# Side-chain replacements in a minibinder against a phasin domain

How can a small protein grip an oily helical surface while accommodating the polar groups scattered across it? This site on a phasin domain-containing protein from Desulfobacterales posed that problem, mixing leucines and aromatic rings with glutamine, serine, threonine and glutamate.

Target sequence: MVNQNITKQLIQYNKSVFENAYTMITMLQDYATNLSSTLISQIPWFPEDAKKAIQETSDLFKEARSNYKMAVDDGFLKLQDMSFSNFDDMFRNKDN

Starting two-helix binder: DDDDEEEEEIIEKILDLLALFEDFYKDLLDDVDDDDKELVKKVIDSIKKYRKIILYLREKARKS

The predicted pose of the binder on its target:
């Protein structure tokens, strides 16, 4: 009973650490793209192909971090479900 | 005018961020499943292209 609460707190803490890191990488990637857009807007001869390549990298950043976040979120959900079931089974079996 | 030094600082910040992103995804490449490796490789290749574009801007800014 008490160990279940500690396990839930550890899972929630690690989830919060991940969400802060995810927010940070998102902000840094958007910051780099915004700095690049500011420089490009000051350069009327800037090639459109180069602008598209930067936009494509920004889209790939979003796709990669979204896929990684989905995988991590699914892992936390599975850990939460396993912790509930495994604790209950372990405590019932210990009576023997 | 007096913003040439500020523009070079912005360019260097972008280059530093791109280096950080490339290192991050190279490390991630070892940890992801085979299905996700293709996407991570595309990100790394795109970062390298992005870096070349920013280096091109730096060269043009120094010649202006």
């Amino acid at each position: 009973m008490v160990n279940q609460n500690i396990t839930k707190q550890l899972i929630q803490y690690n989830k919060s650490v991940f969400e802060n890191a995810y927010t940070m990488i998102t902000m840094l990637q958007d910051y780099a793209t915004n700095l690049s857009s500011t420089l490009i807007s000051q350069i009327p001869w800037f090639p459109e192909d180069a602008k598209k390549a930067i936009q494509e990298t920004s889209d790939l950043f979003k796709e990669a971090r979204s896929n990684y976040k989905m995988a991590v979120d699914d892992g936390f959900l599975k850990l939460q479900d396993m912790s509930f079931s495994n604790f209950d089974d372990m405590f019932r079996n210990k009576d023997n | 005018d007096d913003d040439d030094e500020e523009e070079e600082e912005i360019i260097e910040k972008i280059l530093d961020l791109l280096a950080l992103f490339e290192d991050f995804y190279k490390d991630l490449l070892d940890d992801v499943d085979d299905d996700d490796k293709e996407l991570v490789k595309k990100v790394i290749d795109s970062i390298k292209k992005y870096r070349k574009i920013i280096l091109y801007l730096r060269e043009k800014a120094r010649k202006s």

All structures and outcomes here were computed predictions, untested by experiment. Each mutant was made from, and compared with, the best binder so far, called the current lead.

## Lysine in place of Leu39, glycine in place of Ser46

On the binder's second helix, Leu39 touched target Glu63, Ala64 and Asn67, while Ser46 made a backbone hydrogen bond to target Thr57.

For predicted binding, the pair was very harmful. The mutant could not be placed confidently on the target. Lysine adds charge and glycine tends to loosen helices, so either could have been responsible.

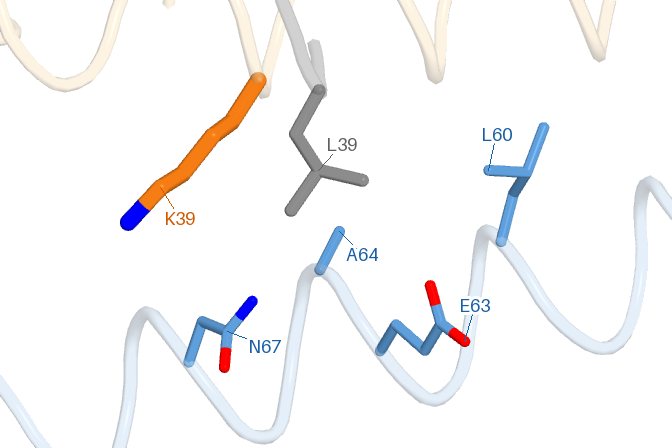
Lysine (orange) in place of binder Leu39 (gray), with target Leu60, Glu63, Ala64 and Asn67 (blue). Each close-up shows one of several predicted models, with close polar atoms joined by dashes; only those that persist from model to model count as bonds in the text.

## Arginine in place of Glu7

Glu7, early in the binder's first helix, rested against target Leu39.

The replacement registered as a predicted affinity gain, and this mutant became the current lead. Arginine kept that contact and also reached target Ile43, suggesting that its longer side chain covered more of the nonpolar patch.

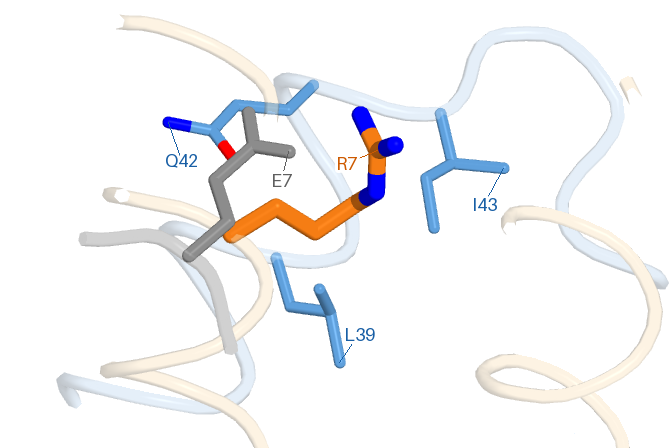
Arginine in place of binder Glu7, with target Leu39, Gln42 and Ile43.

## Methionine in place of Leu17

Midway along the first helix, binder Leu17 nestled against target Leu28, Tyr31 and Ala32.

Relative to the current lead, modelled affinity was lowered. Methionine lost the contact with target Leu28, perhaps because an unbranched, flexible chain filled this space less well.

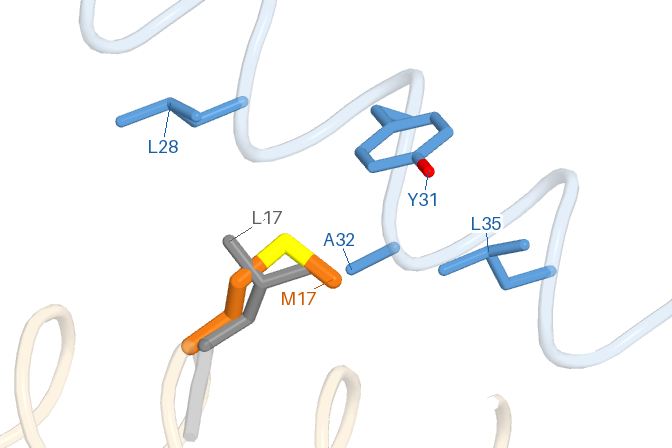
Methionine in place of binder Leu17, with target Leu28, Tyr31 and Ala32.

## Threonine in place of Lys13, tryptophan in place of Tyr50

Binder Lys13 lay against target Leu35. Tyr50, on the binder's second helix, hydrogen-bonded to target Ser36 and touched Ile54 and Thr57.

In short, worse binding was predicted. Threonine only grazed the target. Tryptophan kept tyrosine's partners and added target Ala32, Thr33 and Phe61, but binder Ser46 lost its backbone hydrogen bond. The larger ring may have displaced its neighbours, although this pair could not establish that.

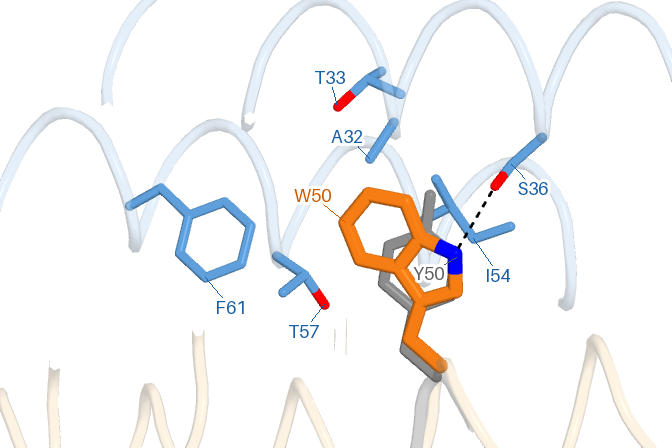
Tryptophan in place of binder Tyr50, with target Ser36, Ile54 and Thr57.

## Valine in place of Ile10, tryptophan in place of Tyr50

Ile10, on the binder's first helix, touched target Leu35 and Thr38, while binder Tyr50 bonded to target Ser36.

The computed change in binding was a decrease. The shorter valine scarcely reached target Leu35, and tryptophan's wider contacts again came with loss of the backbone bond from binder Ser46. Both could have contributed.

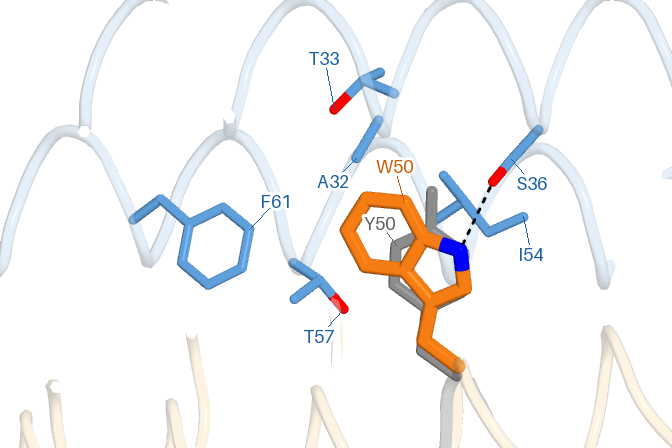
Tryptophan in place of binder Tyr50, with target Ala32, Thr33 and Ser36.

## Arginine in place of Lys49

Lys49, on the binder's second helix, leaned on target Ala53.

For predicted binding, the replacement was inconsequential, and it was not kept. Arginine exchanged that contact for a salt bridge with target Glu56. Pairing charges means giving up some of their hydration, which may have cancelled the benefit.

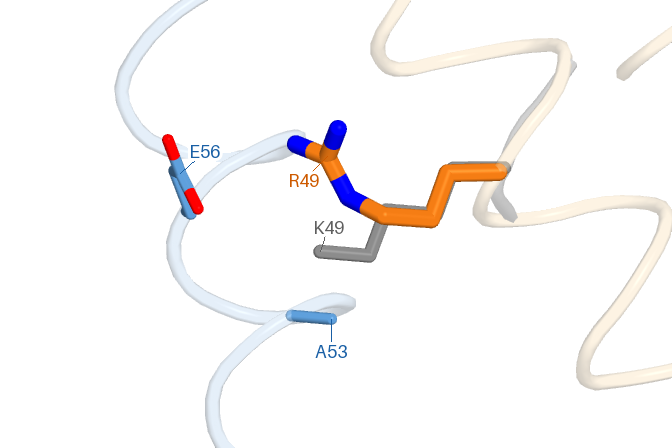
Arginine in place of binder Lys49, with target Ala53 and Glu56.

## Leucine in place of Phe21, histidine in place of Phe24

On the first helix, binder Phe21 spanned target Ile25, Leu28, Gln29, Ala32 and Phe61, while binder Phe24 touched target Ile25.

The pair registered as roughly neutral for predicted affinity, so the current lead stayed. Leucine retained only target Gln29 and Phe61, and histidine still met target Ile25. The contacts did not explain why the smaller footprint was tolerated.

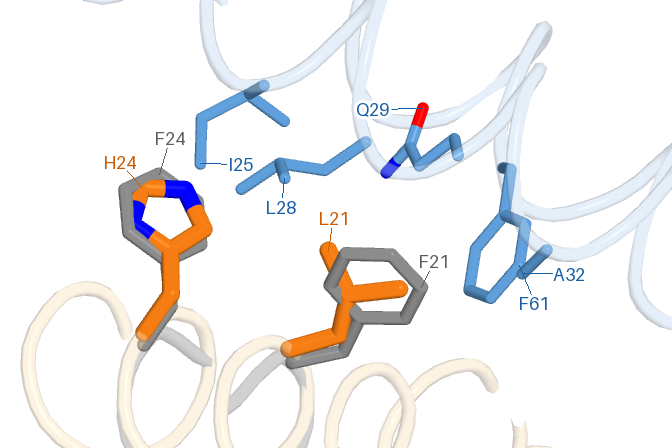
Leucine and histidine in place of binder Phe21 and Phe24, with target Ile25, Gln29 and Phe61.

## Serine in place of Asp1, arginine in place of Lys49

Asp1, at the binder's tip, had no lasting target contact, and binder Lys49 touched target Ala53.

Modelled affinity was raised, and both replacements joined Arg7 in the current lead. Serine made no stable contact, while arginine merely brushed target Ala53 and Glu56. Since arginine alone had been neutral, serine or the combination presumably mattered, but the contacts offered no explanation.

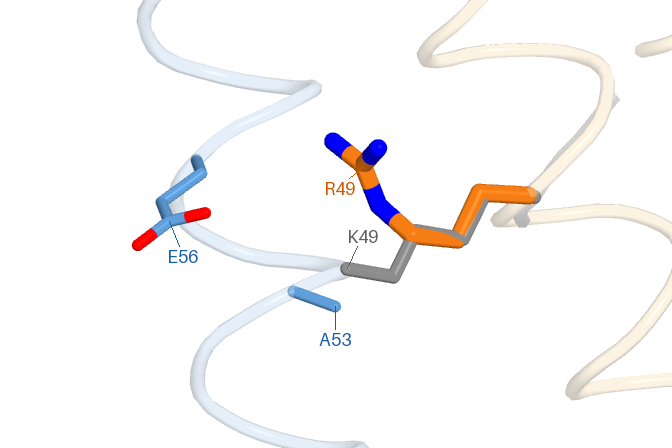
Arginine in place of binder Lys49, with target Ala53 and Glu56.

## Tryptophan in place of Tyr50, alanine in place of Lys63

Binder Tyr50 bonded to target Ser36, whereas Lys63, near the binder's end, had no regular partner.

The upshot was weaker expected binding. Alanine stayed clear of the target. Tryptophan spread as before, and binder Ser46 lost both its hydrogen bonds to target Thr57, again suggesting crowding.

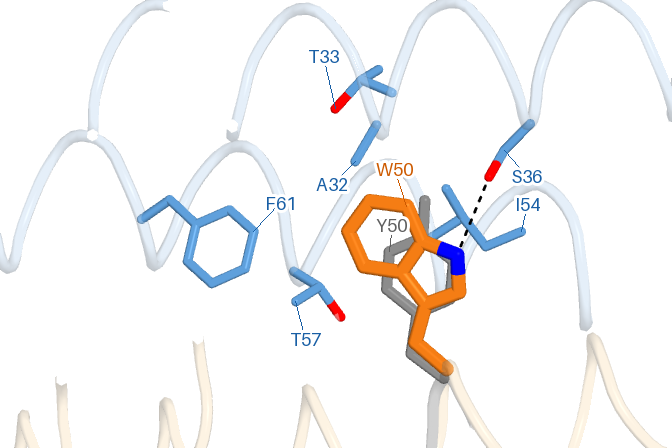
Tryptophan in place of binder Tyr50, with target Ser36, Thr57 and Phe61.

## Histidine in place of Ile10, lysine in place of Ile53

Binder Ile10 now touched target Leu35 and Leu39, and Ile53, on the binder's second helix, met target Ala50.

Computed binding was essentially unchanged, and neither replacement was kept. Histidine preserved both leucine contacts, while lysine added a salt bridge to target Asp49. Contacts with target Leu28 and Tyr68 were lost elsewhere, possibly offsetting any gain.

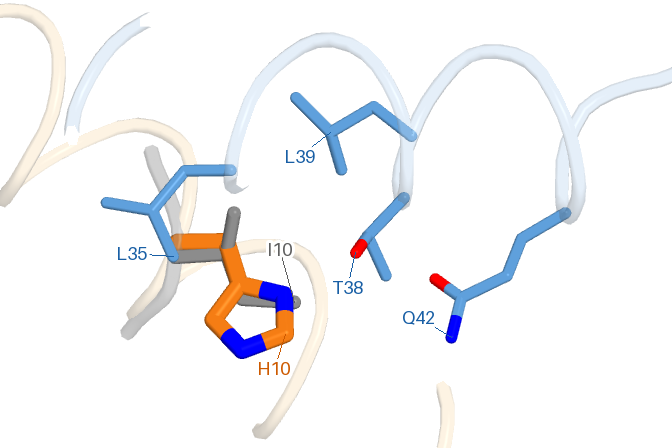
Histidine in place of binder Ile10, with target Leu35, Thr38 and Leu39.

## Valine in place of Asp35, methionine in place of Ile54

On the binder's second helix, Asp35 had no persistent target contact, and Ile54 only skimmed the target's Leu39 and Ile54.

For predicted binding, the pair made little difference and was not carried forward. Valine found no partner, while methionine settled against target Leu39. Closer packing there apparently added little.

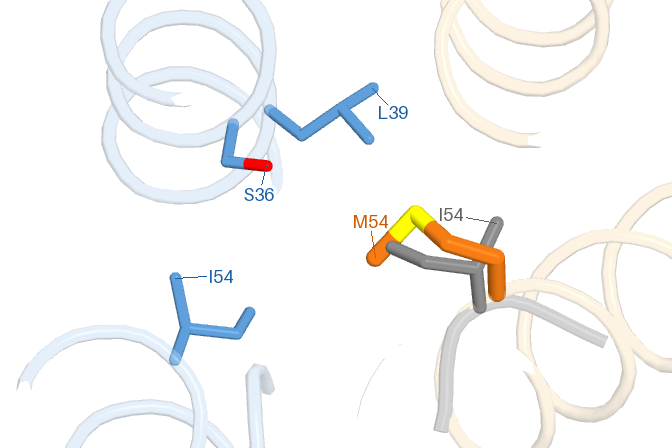
Methionine in place of binder Ile54, with target Ser36, Leu39 and Ile54.

## Lysine in place of Leu39, tyrosine in place of Ile47

Binder Leu39 sat against target Glu63, Ala64 and Asn67. Two turns along, binder Ile47 touched target Phe61.

This mutant registered a large predicted affinity loss. Lysine held no stable contact. Tyrosine kept target Phe61 and hydrogen-bonded to target Gln29, but binder Phe21 lost its own contact with Phe61. Lost leucine packing, crowding by tyrosine, or both may have outweighed the new bond.

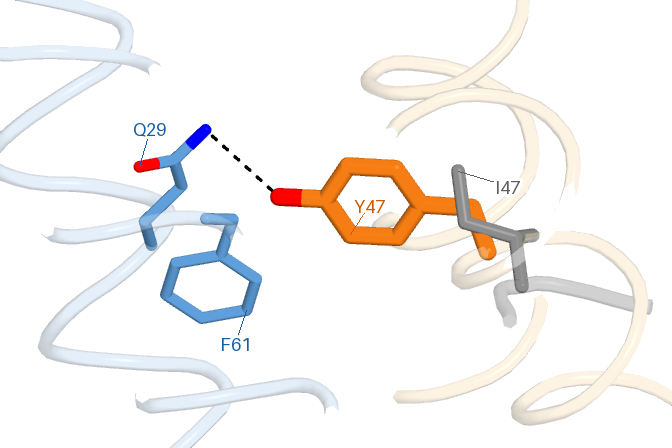
Tyrosine in place of binder Ile47, with target Gln29 and Phe61.

## Alanine in place of Tyr25

Tyr25, on the binder's first helix, hydrogen-bonded to target Gln29 and pressed against target Phe61.

Relative to the current lead, modelled affinity fell sharply. Alanine engaged neither residue. Tyrosine probably suited this spot by offering a ring to the nonpolar neighbour and a hydroxyl to the polar one.

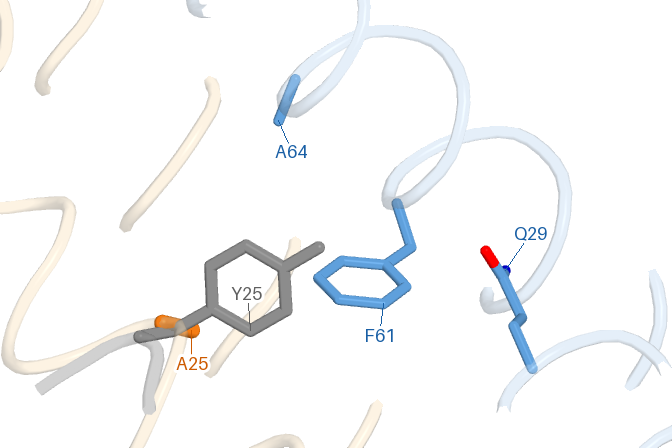
Alanine in place of binder Tyr25, with target Gln29, Phe61 and Ala64.

## Leucine in place of Ile10, tyrosine in place of Leu17

Binder Ile10 contacted target Leu35 and Leu39, while binder Leu17 met target Leu28, Tyr31 and Ala32.

In brief, binding was expected to worsen. Both new residues kept those partners, with leucine adding target Thr38 and tyrosine adding target Leu35. However, binder Leu20 lost target Leu28, so the bulkier tyrosine may have disturbed nearby packing.

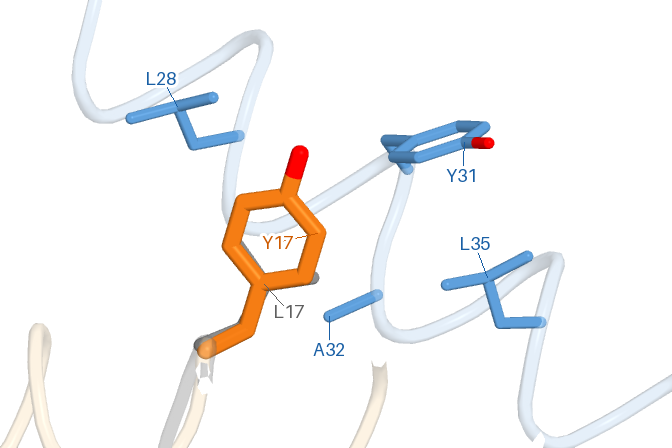
Tyrosine in place of binder Leu17, with target Leu28, Tyr31, Ala32 and Leu35.

## Alanine in place of Leu17, phenylalanine in place of Leu39

These binder leucines lay on different helices, Leu17 against target Leu28, Tyr31 and Ala32, and Leu39 against target Glu63, Ala64 and Asn67.

Computed binding showed a large decrease. Alanine hardly reached target Ala32, and phenylalanine traded target Asn67 for Leu60. One space was plausibly underfilled and the other overfilled, but the effects could not be separated.

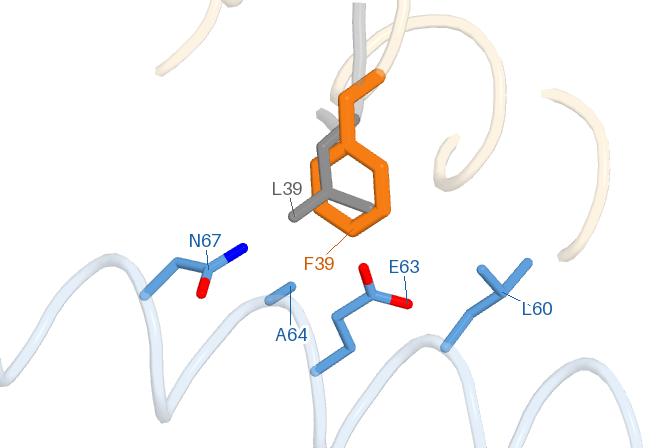
Phenylalanine in place of binder Leu39, with target Leu60, Glu63, Ala64 and Asn67.

## Tryptophan in place of Tyr50

Binder Tyr50, which bonded to target Ser36 and touched target Ile54 and Thr57, was here replaced alone.

For predicted binding, the replacement was harmful. Tryptophan again touched more of the target, but binder Ser46 lost a hydrogen bond to target Thr57, and binder Leu39 lost target Asn67. Every mutant with this tryptophan had lost a Ser46 bond, suggesting that the larger ring unsettled the second helix.

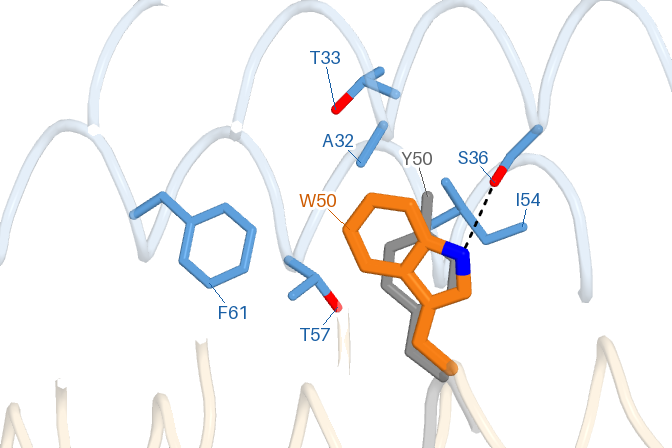
Tryptophan in place of binder Tyr50, with target Ser36, Ile54 and Thr57.

## The resulting binder and what the target wants

The best design carried serine in place of Asp1 and arginine in place of both Glu7 and Lys49. It was predicted to bind far better than the start.

Final sequence: SDDDEEREEIIEKILDLLALFEDFYKDLLDDVDDDDKELVKKVIDSIKRYRKIILYLREKARKS

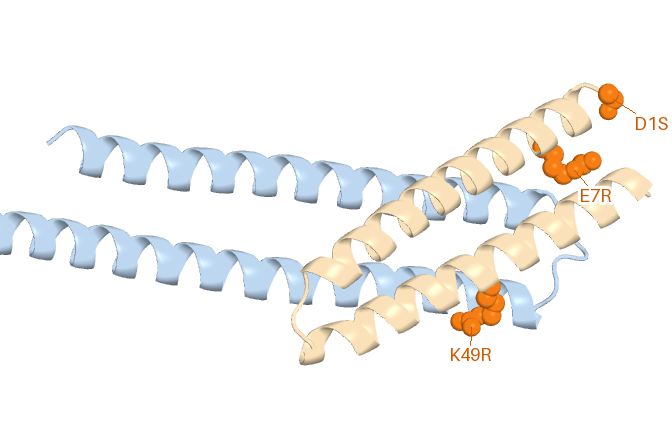
The final complex, with the target pale blue, the binder pale orange and the replaced side chains as orange spheres.

The predictions favored a closely fitted nonpolar face with a few well-placed hydroxyls. On the binder's first helix, that meant tyrosine at 25 for target Gln29 and Phe61, leucine at 17 for target Leu28, Tyr31 and Ala32, and arginine at 7 beside target Leu39. On the second, it meant tyrosine at 50 for target Ser36. Paired replacements gave less direct support to binder Leu39 against target Ala64, binder Ser46 against target Thr57, binder Ile47 against target Phe61, and binder Ser1 together with Arg49.

Binder positions 10, 21, 24, 53 and 54 tolerated some variation. The predictions argued against trimming Tyr25, reshaping Leu17, enlarging Tyr50 and, less certainly, putting charge or bulk at binder position 39. They gave no reliable reward for extra contacts or salt bridges, and favored preserving the central packing and hydrogen bonds.